Student: The target is a PIN domain-containing protein from Streptomycetaceae: MKVVVYDTGMLMALVSQDRRAHTLHKGFVAAGGHQPIVPGPALSQAWRTSPKTAYAWKRLLADVVVYPGARTRVITDQVPRCLSCAGGMTIESWKTIGDMIGTAALPPKKRPDPVDVLAVFVAAAHGGGSVLTSDADDIEAYAATLSGVDVAAVRI

The starting nanobody, numbered sequentially like the target, is: QVQLVESGGGLVQPGGSLRLSCVDSRSLDGTLRMNWYRQAPGKERELVAALLYNGNTEYADSVKGRFTISRDNAKNTVYLQMRDLKPEDTAVYYCNLARAIGAGLGPWGQGTQVTVSS

Predicted starting complex, target first:
């Protein structure tokens, strides 16, 4: 099944109460497929301890799976465990991300963001899907380094 | 142009076994996900089995316990071992590799026909 993966920009939009980001998030959660996936490093880039965002983070993290890892809170018959998320990264998968970085067609002086590349990798490893991102052109460039799987950018 | 080559199909009686092979000229290193799909006449192509980069597998409910996906890196080959075959397994089977590096063509190959009939 197609999955949705959130990059750092999507996380920032959600905790800042962006209306479009919240509408998309609620739709993905309500659809009942795979929970939205958050790459661990994207969480690290976005997370800051703050009373101002604590509730928004608590709600968001209850709805998503942080990759790698099992579901964050509750596993039920209606929300099955994803073995792909639980398996994690290997030396070979990190090398694959390096190769995606090395072949991505970015503007000449723009440096790749390995966290966004990981988001594309995670979507591809689940059989394809969408990355919700503020950097859609970059995500599309990373996705173009892959064959045999479709990963699309959804701009937020 | 790089193509995936499926083989190992054929005519088999119900309850029989077949092993499908998918050969790529390139190393399987760097493959994120290896898939077997099938398409019966008049039906949509469906995922049958997947082997992920981390060794995890996924199977369609209709084939769990009967089919096994595996790989042989030395031969650049992905396998689908099919046991206890049923008439409803009759289809053209296709393999598909999700890969990085060289963004080569990822079109479907010709597939291999599996026919389960008395």
């Amino acid at each position: 099944m197609k999955v949705v993966v959130y990059d750092t920009g999507m996380l920032m939009a959600l905790v800042s109460q962006d209306r479009r980001a919240h509408t998309l998030h609620k739709g993905f959660v309500a659809a009942g497929g795979h929970q939205p996936i958050v790459p661990g490093p994207a969480l690290s880039q976005a997370w800051r301890t703050s009373p101002k965002t604590a509730y928004a983070w608590k709600r968001l993290l209850a709805d998503v799976v942080v990759y790698p890892g099992a579901r964050t809170r509750v596993i039920t018959d209606q929300v099955p465990r994803c073995l792909s998320c639980a398996g994690g990264m290997t030396i070979e998968s990190w090398k694959t991300i390096g190769d995606m970085i090395g072949t991505a067609a970015l503007p000449p002086k723009k440096r790749p963001d390995p966290v966004d590349v990981l988001a594309v990798f995670v979507a591809a490893a689940h059989g394809g899907g969408s990355v919700l991102t503020s950097d859609a052109d970059d995500i599309e460039a990373y996705a173009a380094t892959l064959s045999g799987v479709d990963v699309a950018a959804v701009r937020i | 142009q790089v193509q995936l080559v499926e083989s190992g199909g054929g005519l088999v009686q119900p309850g029989g076994s077949l092993r499908l092979s998918c050969v790529d000229s390139r190393s399987l290193d760097g493959t994120l996900r290896m898939n077997w799909y099938r398409q019966a006449p008049g039906k949509e192509r469906e995922l049958v089995a997947a082997l992920l980069y981390n060794g995890n597998t996924e199977y369609a409910d209709s084939v769990k316990g009967r089919f096994t996906i595996s790989r042989d890196n030395a031969k650049n080959t992905v396998y689908l071992q099919m046991r206890d075959l049923k008439p409803e397994d009759t289809a053209v089977y296709y393999c598909n590799l999700a890969r990085a590096i060289g963004a080569g063509l990822g079109p479907w190959g010709q597939g291999t026909q599996v026919t389960v009939s008395s």

All structures and binding outcomes here are computed, not measured.

The binder's R33, in CDR1, hydrogen-bonds to the target's A125 backbone and rests against H126 and G127. What does R33I do to engagement?

Tutor: Predicted engagement is far weaker, with no reliable binding mode. Isoleucine probably lacks the necessary reach and hydrogen-bond donors. The starting sequence remains the working design.

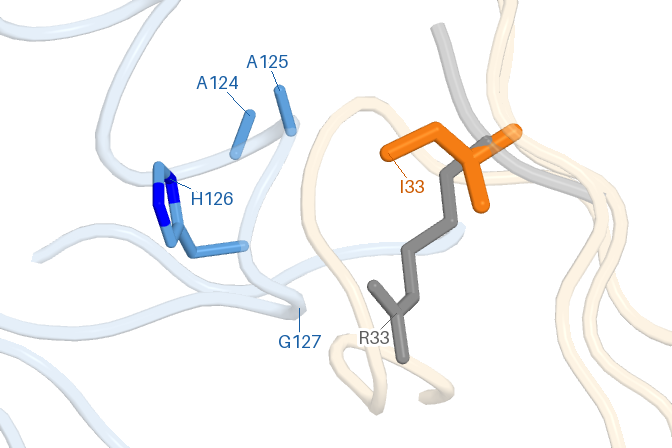
R33I overlaid on the earlier pose near target A125, H126 and G127, with the old side chain gray, the new orange and target residues blue. In every panel, a dashed line is a polar contact in that particular model; the text follows the consensus of the predictions, so the two can differ.

Student: In CDR2, Y53 hydrogen-bonds to target Y67 and the G88 backbone, and contacts S93, F121 and A125. In CDR3, L97 grazes target S147 and G148. Is Y53Q+L97E an upgrade?

Tutor: No, a predicted downgrade, with uncertain placement. Losing the aromatic ring may cost packing, but neither substitution is tested alone.

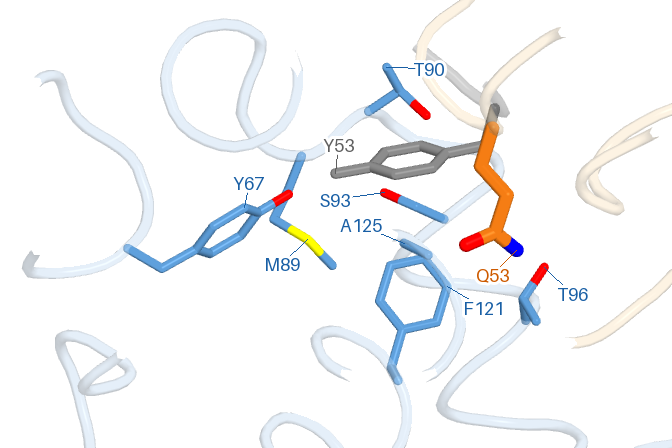
Y53Q overlaid on the earlier pose near target Y67, F121 and A125.

Student: CDR3's N96 hydrogen-bonds to the target's G148 backbone. True or false: N96S changes how well the nanobody binds.

Tutor: False; modelled binding is about the same. Serine only brushes G148, so that bond seems dispensable. N96 stays.

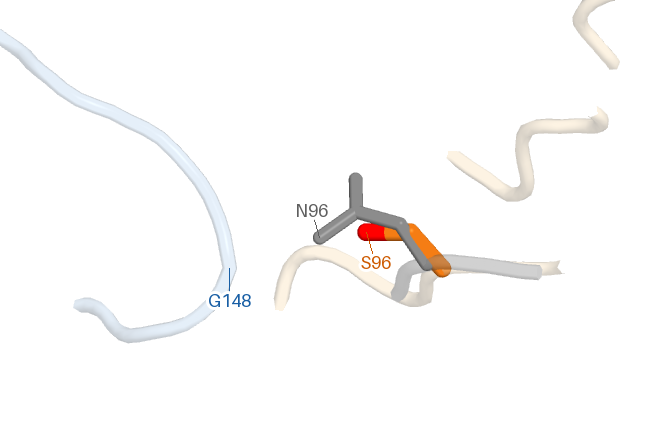
N96S beside target G148.

Student: In CDR3, L97 skims target S147 and G148, while I101 lies against target D99. If the working design acquires L97A+I101K, which way does binding move?

Tutor: It is predicted to stay flat, so neither is kept. A97 retains the faint contacts, while K101 meets target T103 and T145, bonding backbone to backbone with the latter. These gains may merely offset losing D99.

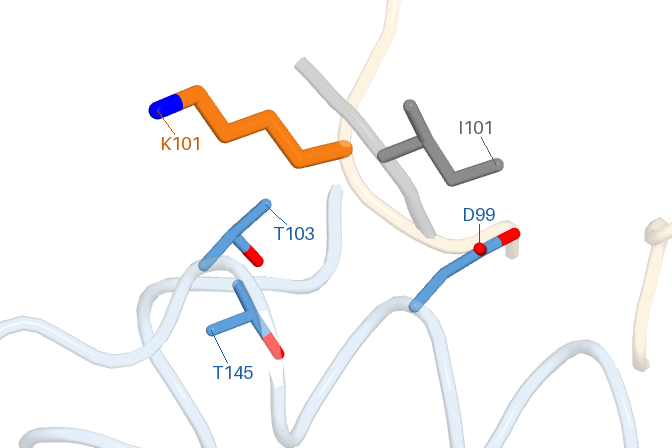
I101K with target D99, T103 and T145.

Student: CDR1's G30 lightly touches target T96. Predict the consequence of G30P.

Tutor: Much weaker computed engagement, without a dependable docked structure. Proline may forbid a loop shape that glycine allows.

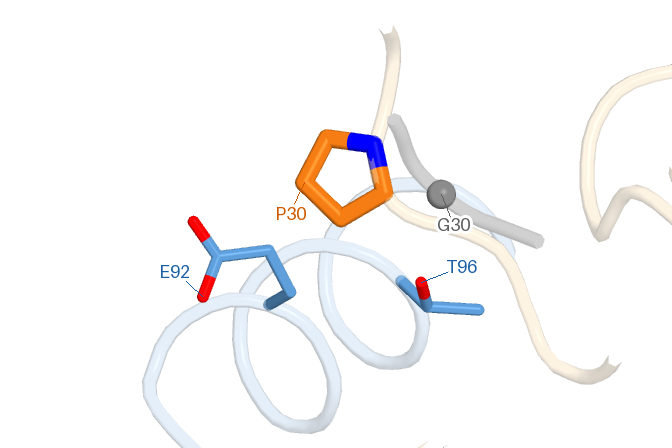
G30P near target E92 and T96.

Student: CDR1's L32 sits against target T96 and F121. Is L32A an upgrade?

Tutor: No, a large predicted downgrade, with no convincing fit. Alanine is probably too short to cover this largely nonpolar patch.

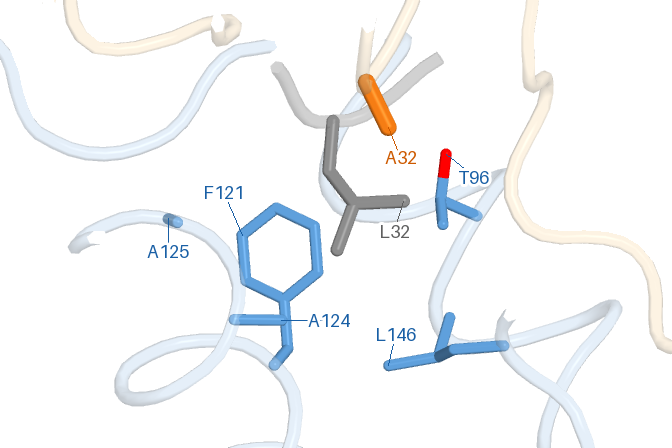
L32A with target T96, F121 and A124.

Student: True or false: L32F, at that same patch, changes binding strength.

Tutor: False; it is expected to bind about as well. Phenylalanine keeps target T96 and F121 and adds A124, A125 and L146, while binder Y53 trades target A125 for T90. Extra contacts need not mean a better fit, and leucine stays.

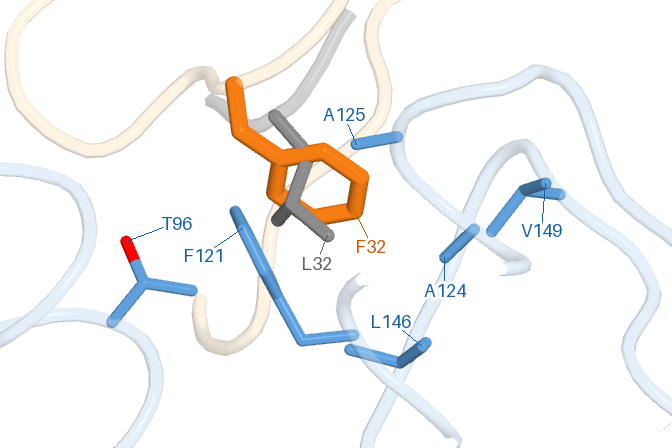
L32F among target T96, F121, A124, A125 and L146.

Student: CDR2's L52 leans on target S84. Where would L52I move binding?

Tutor: Upward in the predictions, making this mutant the working design. I52 only grazes target S84 and A125, so its contacts do not explain the gain.

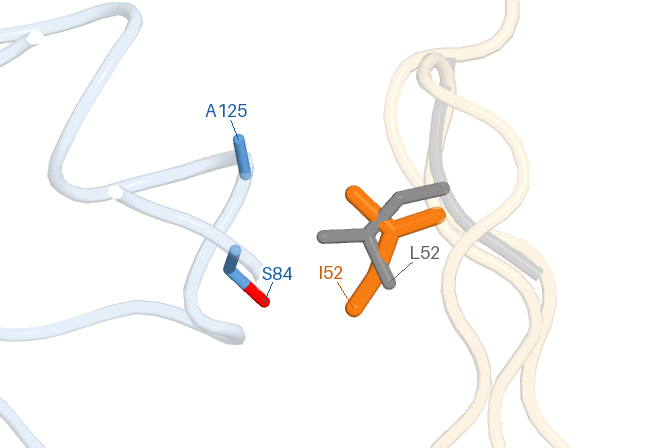
L52I beside target S84 and A125.

Student: CDR3's A98 nestles against target V149. What follows from A98W?

Tutor: Far weaker predicted engagement, and no trustworthy placement. There is probably too little room for tryptophan.

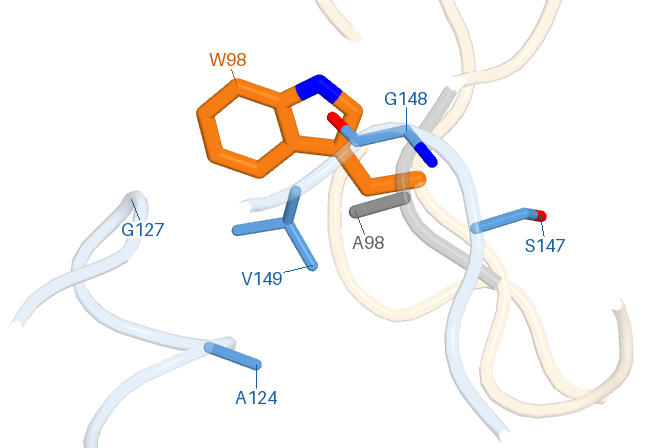
A98W near target S147, G148 and V149.

Student: The binder's L32 now contacts target T96, F121 and A124. Is L32N an upgrade?

Tutor: No, a steep computed downgrade, leaving the complex uncertain. Asparagine is near leucine's size, which suggests that this position needs nonpolar character as well as bulk.

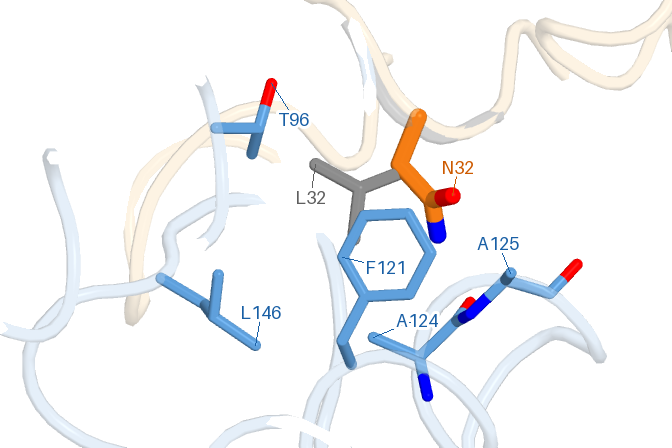
L32N overlaid on the earlier pose near target T96, F121 and A124.

Student: Binder Y53 still bonds to target Y67 and G88 and touches S93, F121 and A125. CDR3's A100 skims target T96, M100, T145 and L146. True or false: Y53F+A100G changes binding strength.

Tutor: True; predicted binding improves, and both are kept. F53 gives up those hydrogen bonds, keeps the packing and adds target M89. The binder's G100 and G102 backbones bond to target T145. Binder I101 gains target M100, while L32 loses target T96. The ring apparently suffices without its hydroxyl, and glycine may let CDR3 settle closer, but the credit cannot be divided.

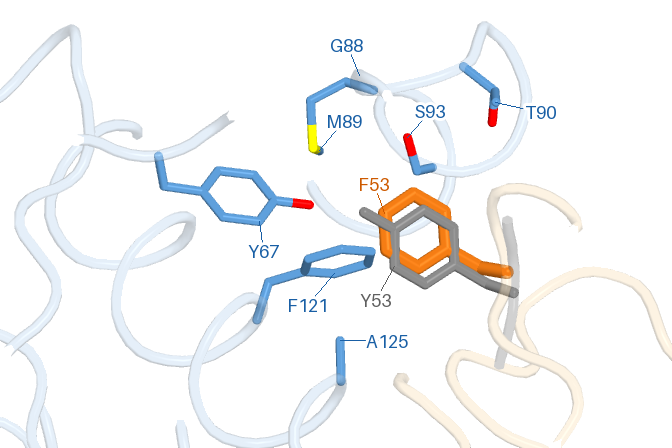
Y53F among target Y67, M89, S93, F121 and A125.

Student: In CDR1, D29 lies near the target's similarly charged E92, and L32 now meets target F121, A124 and A125. Which direction does D29Y+L32I take binding?

Tutor: Upward, as modelled, and both join the working design. Y29 rests against E92, while I32 keeps leucine's partners. Relief of charge repulsion is plausible, though isoleucine's shape could also contribute.

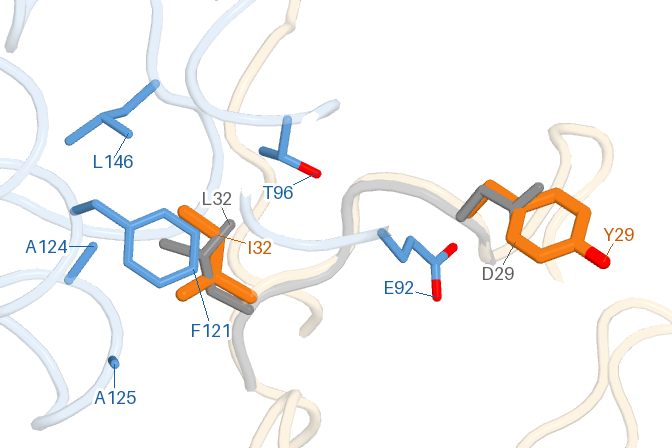
D29Y+L32I with target E92, F121, A124 and A125.

Student: Binder R33 still holds the target's A125 backbone, H126 and G127. CDR3's L105 brushes target S147 through D150. Predict the effect of R33H+L105F.

Tutor: Expected engagement falls sharply, with no clear binding mode. Histidine may not reach arginine's partners, although L105F could share the blame.

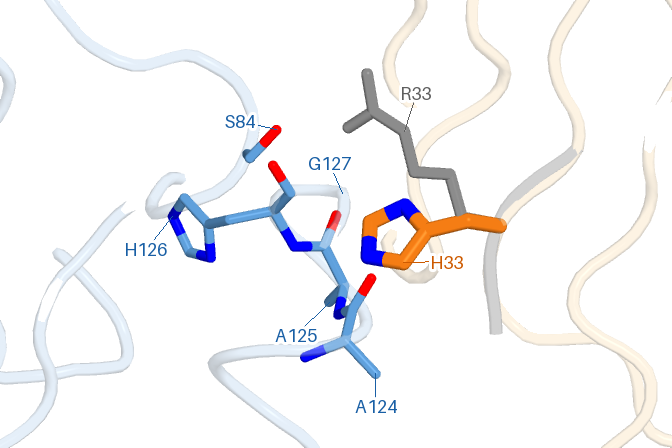
R33H overlaid on the earlier pose near target A125, H126 and G127.

Student: CDR2's E58 hydrogen-bonds to both the backbone and side chain of target S84. Is E58N an upgrade?

Tutor: More of a sidegrade in the predictions, so E58 stays. Asparagine keeps the side-chain bond, suggesting that the charge and backbone bond are not essential.

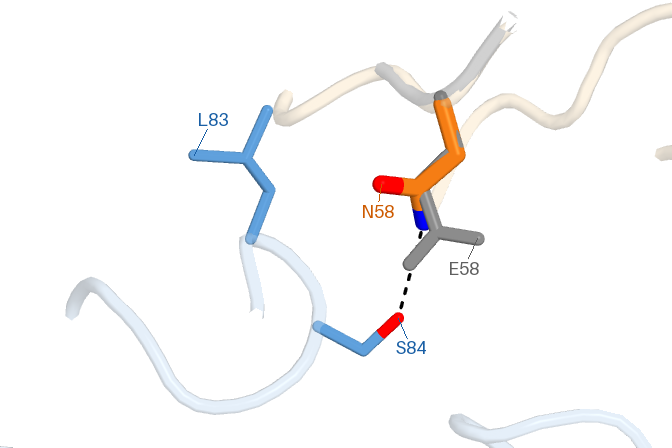
E58N beside target L83 and S84.

Student: Binder R33 bonds to the backbone of target A125, and CDR2's N54 to that of target A86. True or false: R33I+N54L changes binding strength.

Tutor: True; it is predicted to bind far less well and cannot be placed reliably. R33I alone has a similar effect in the starting design, so this says little about N54L.

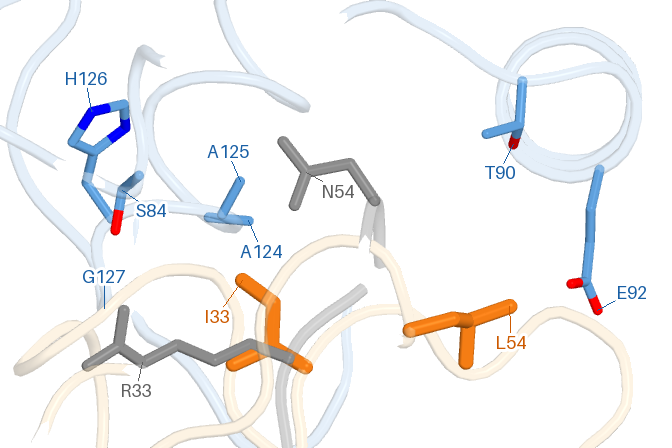
R33I+N54L overlaid on the earlier pose near target S84, T90, A125 and H126.

Student: With binder R33 bonded to target A125, and binder A98 against target V149, where would R33F+A98Y move binding?

Tutor: Far downward, by prediction, with no credible arrangement. Phenylalanine cannot donate arginine's hydrogen bond, and tyrosine may crowd V149. Either could be responsible.

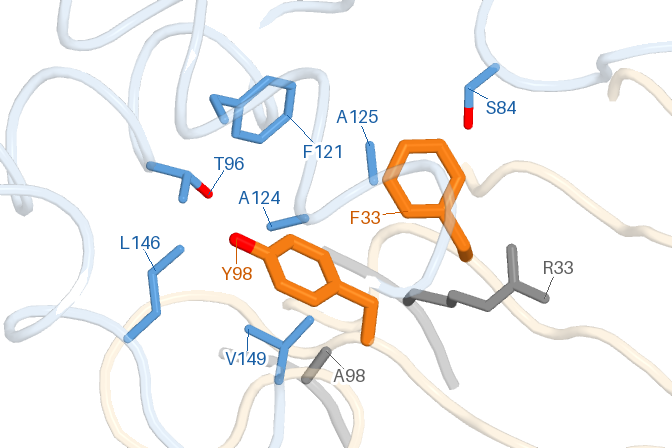
R33F+A98Y near target S84, A125 and V149.

Student: Which design comes out best?

Tutor: The one carrying D29Y+L32I+L52I+Y53F+A100G, predicted to bind far better than the start: QVQLVESGGGLVQPGGSLRLSCVDSRSLYGTIRMNWYRQAPGKERELVAALIFNGNTEYADSVKGRFTISRDNAKNTVYLQMRDLKPEDTAVYYCNLARGIGAGLGPWGQGTQVTVSS

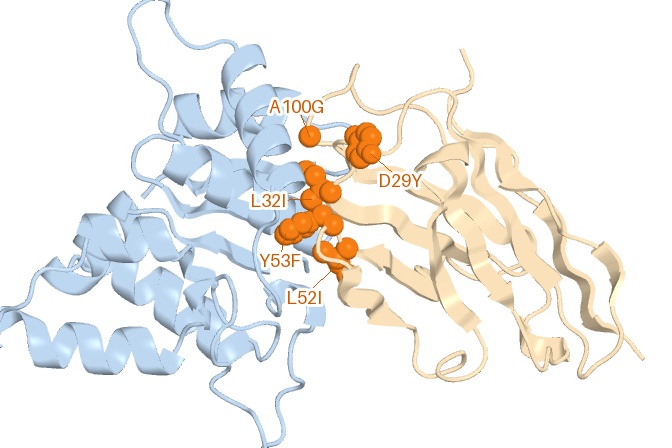
The final complex, with the target pale blue, the binder pale orange and side chains that differ from the start as orange spheres.

Student: What does this target want from a binder?

Tutor: The predictions favor nonpolar packing around target F121 and A125, supplied by a sizeable hydrophobic residue at binder position 32 and an aromatic ring at 53. Alongside these, they favor arginine at 33, bonded to the target's backbone.

In CDR3, they favor a small A98 against target V149 and backbone hydrogen bonds to target T145 and S147, with glycine at 100. They also favor isoleucine at binder position 52 and tyrosine at 29 facing target E92, though Y29, I32, F53 and G100 are supported only in pairs. The binder's polar N54, N56 and E58 bond to the target's L83 to A86 stretch, and binder positions 58 and 96 tolerate the smaller polar replacements tried.

The predictions argue against replacing the binder's R33, putting proline at 30, making 32 tiny or polar, or placing a bulky ring at 98.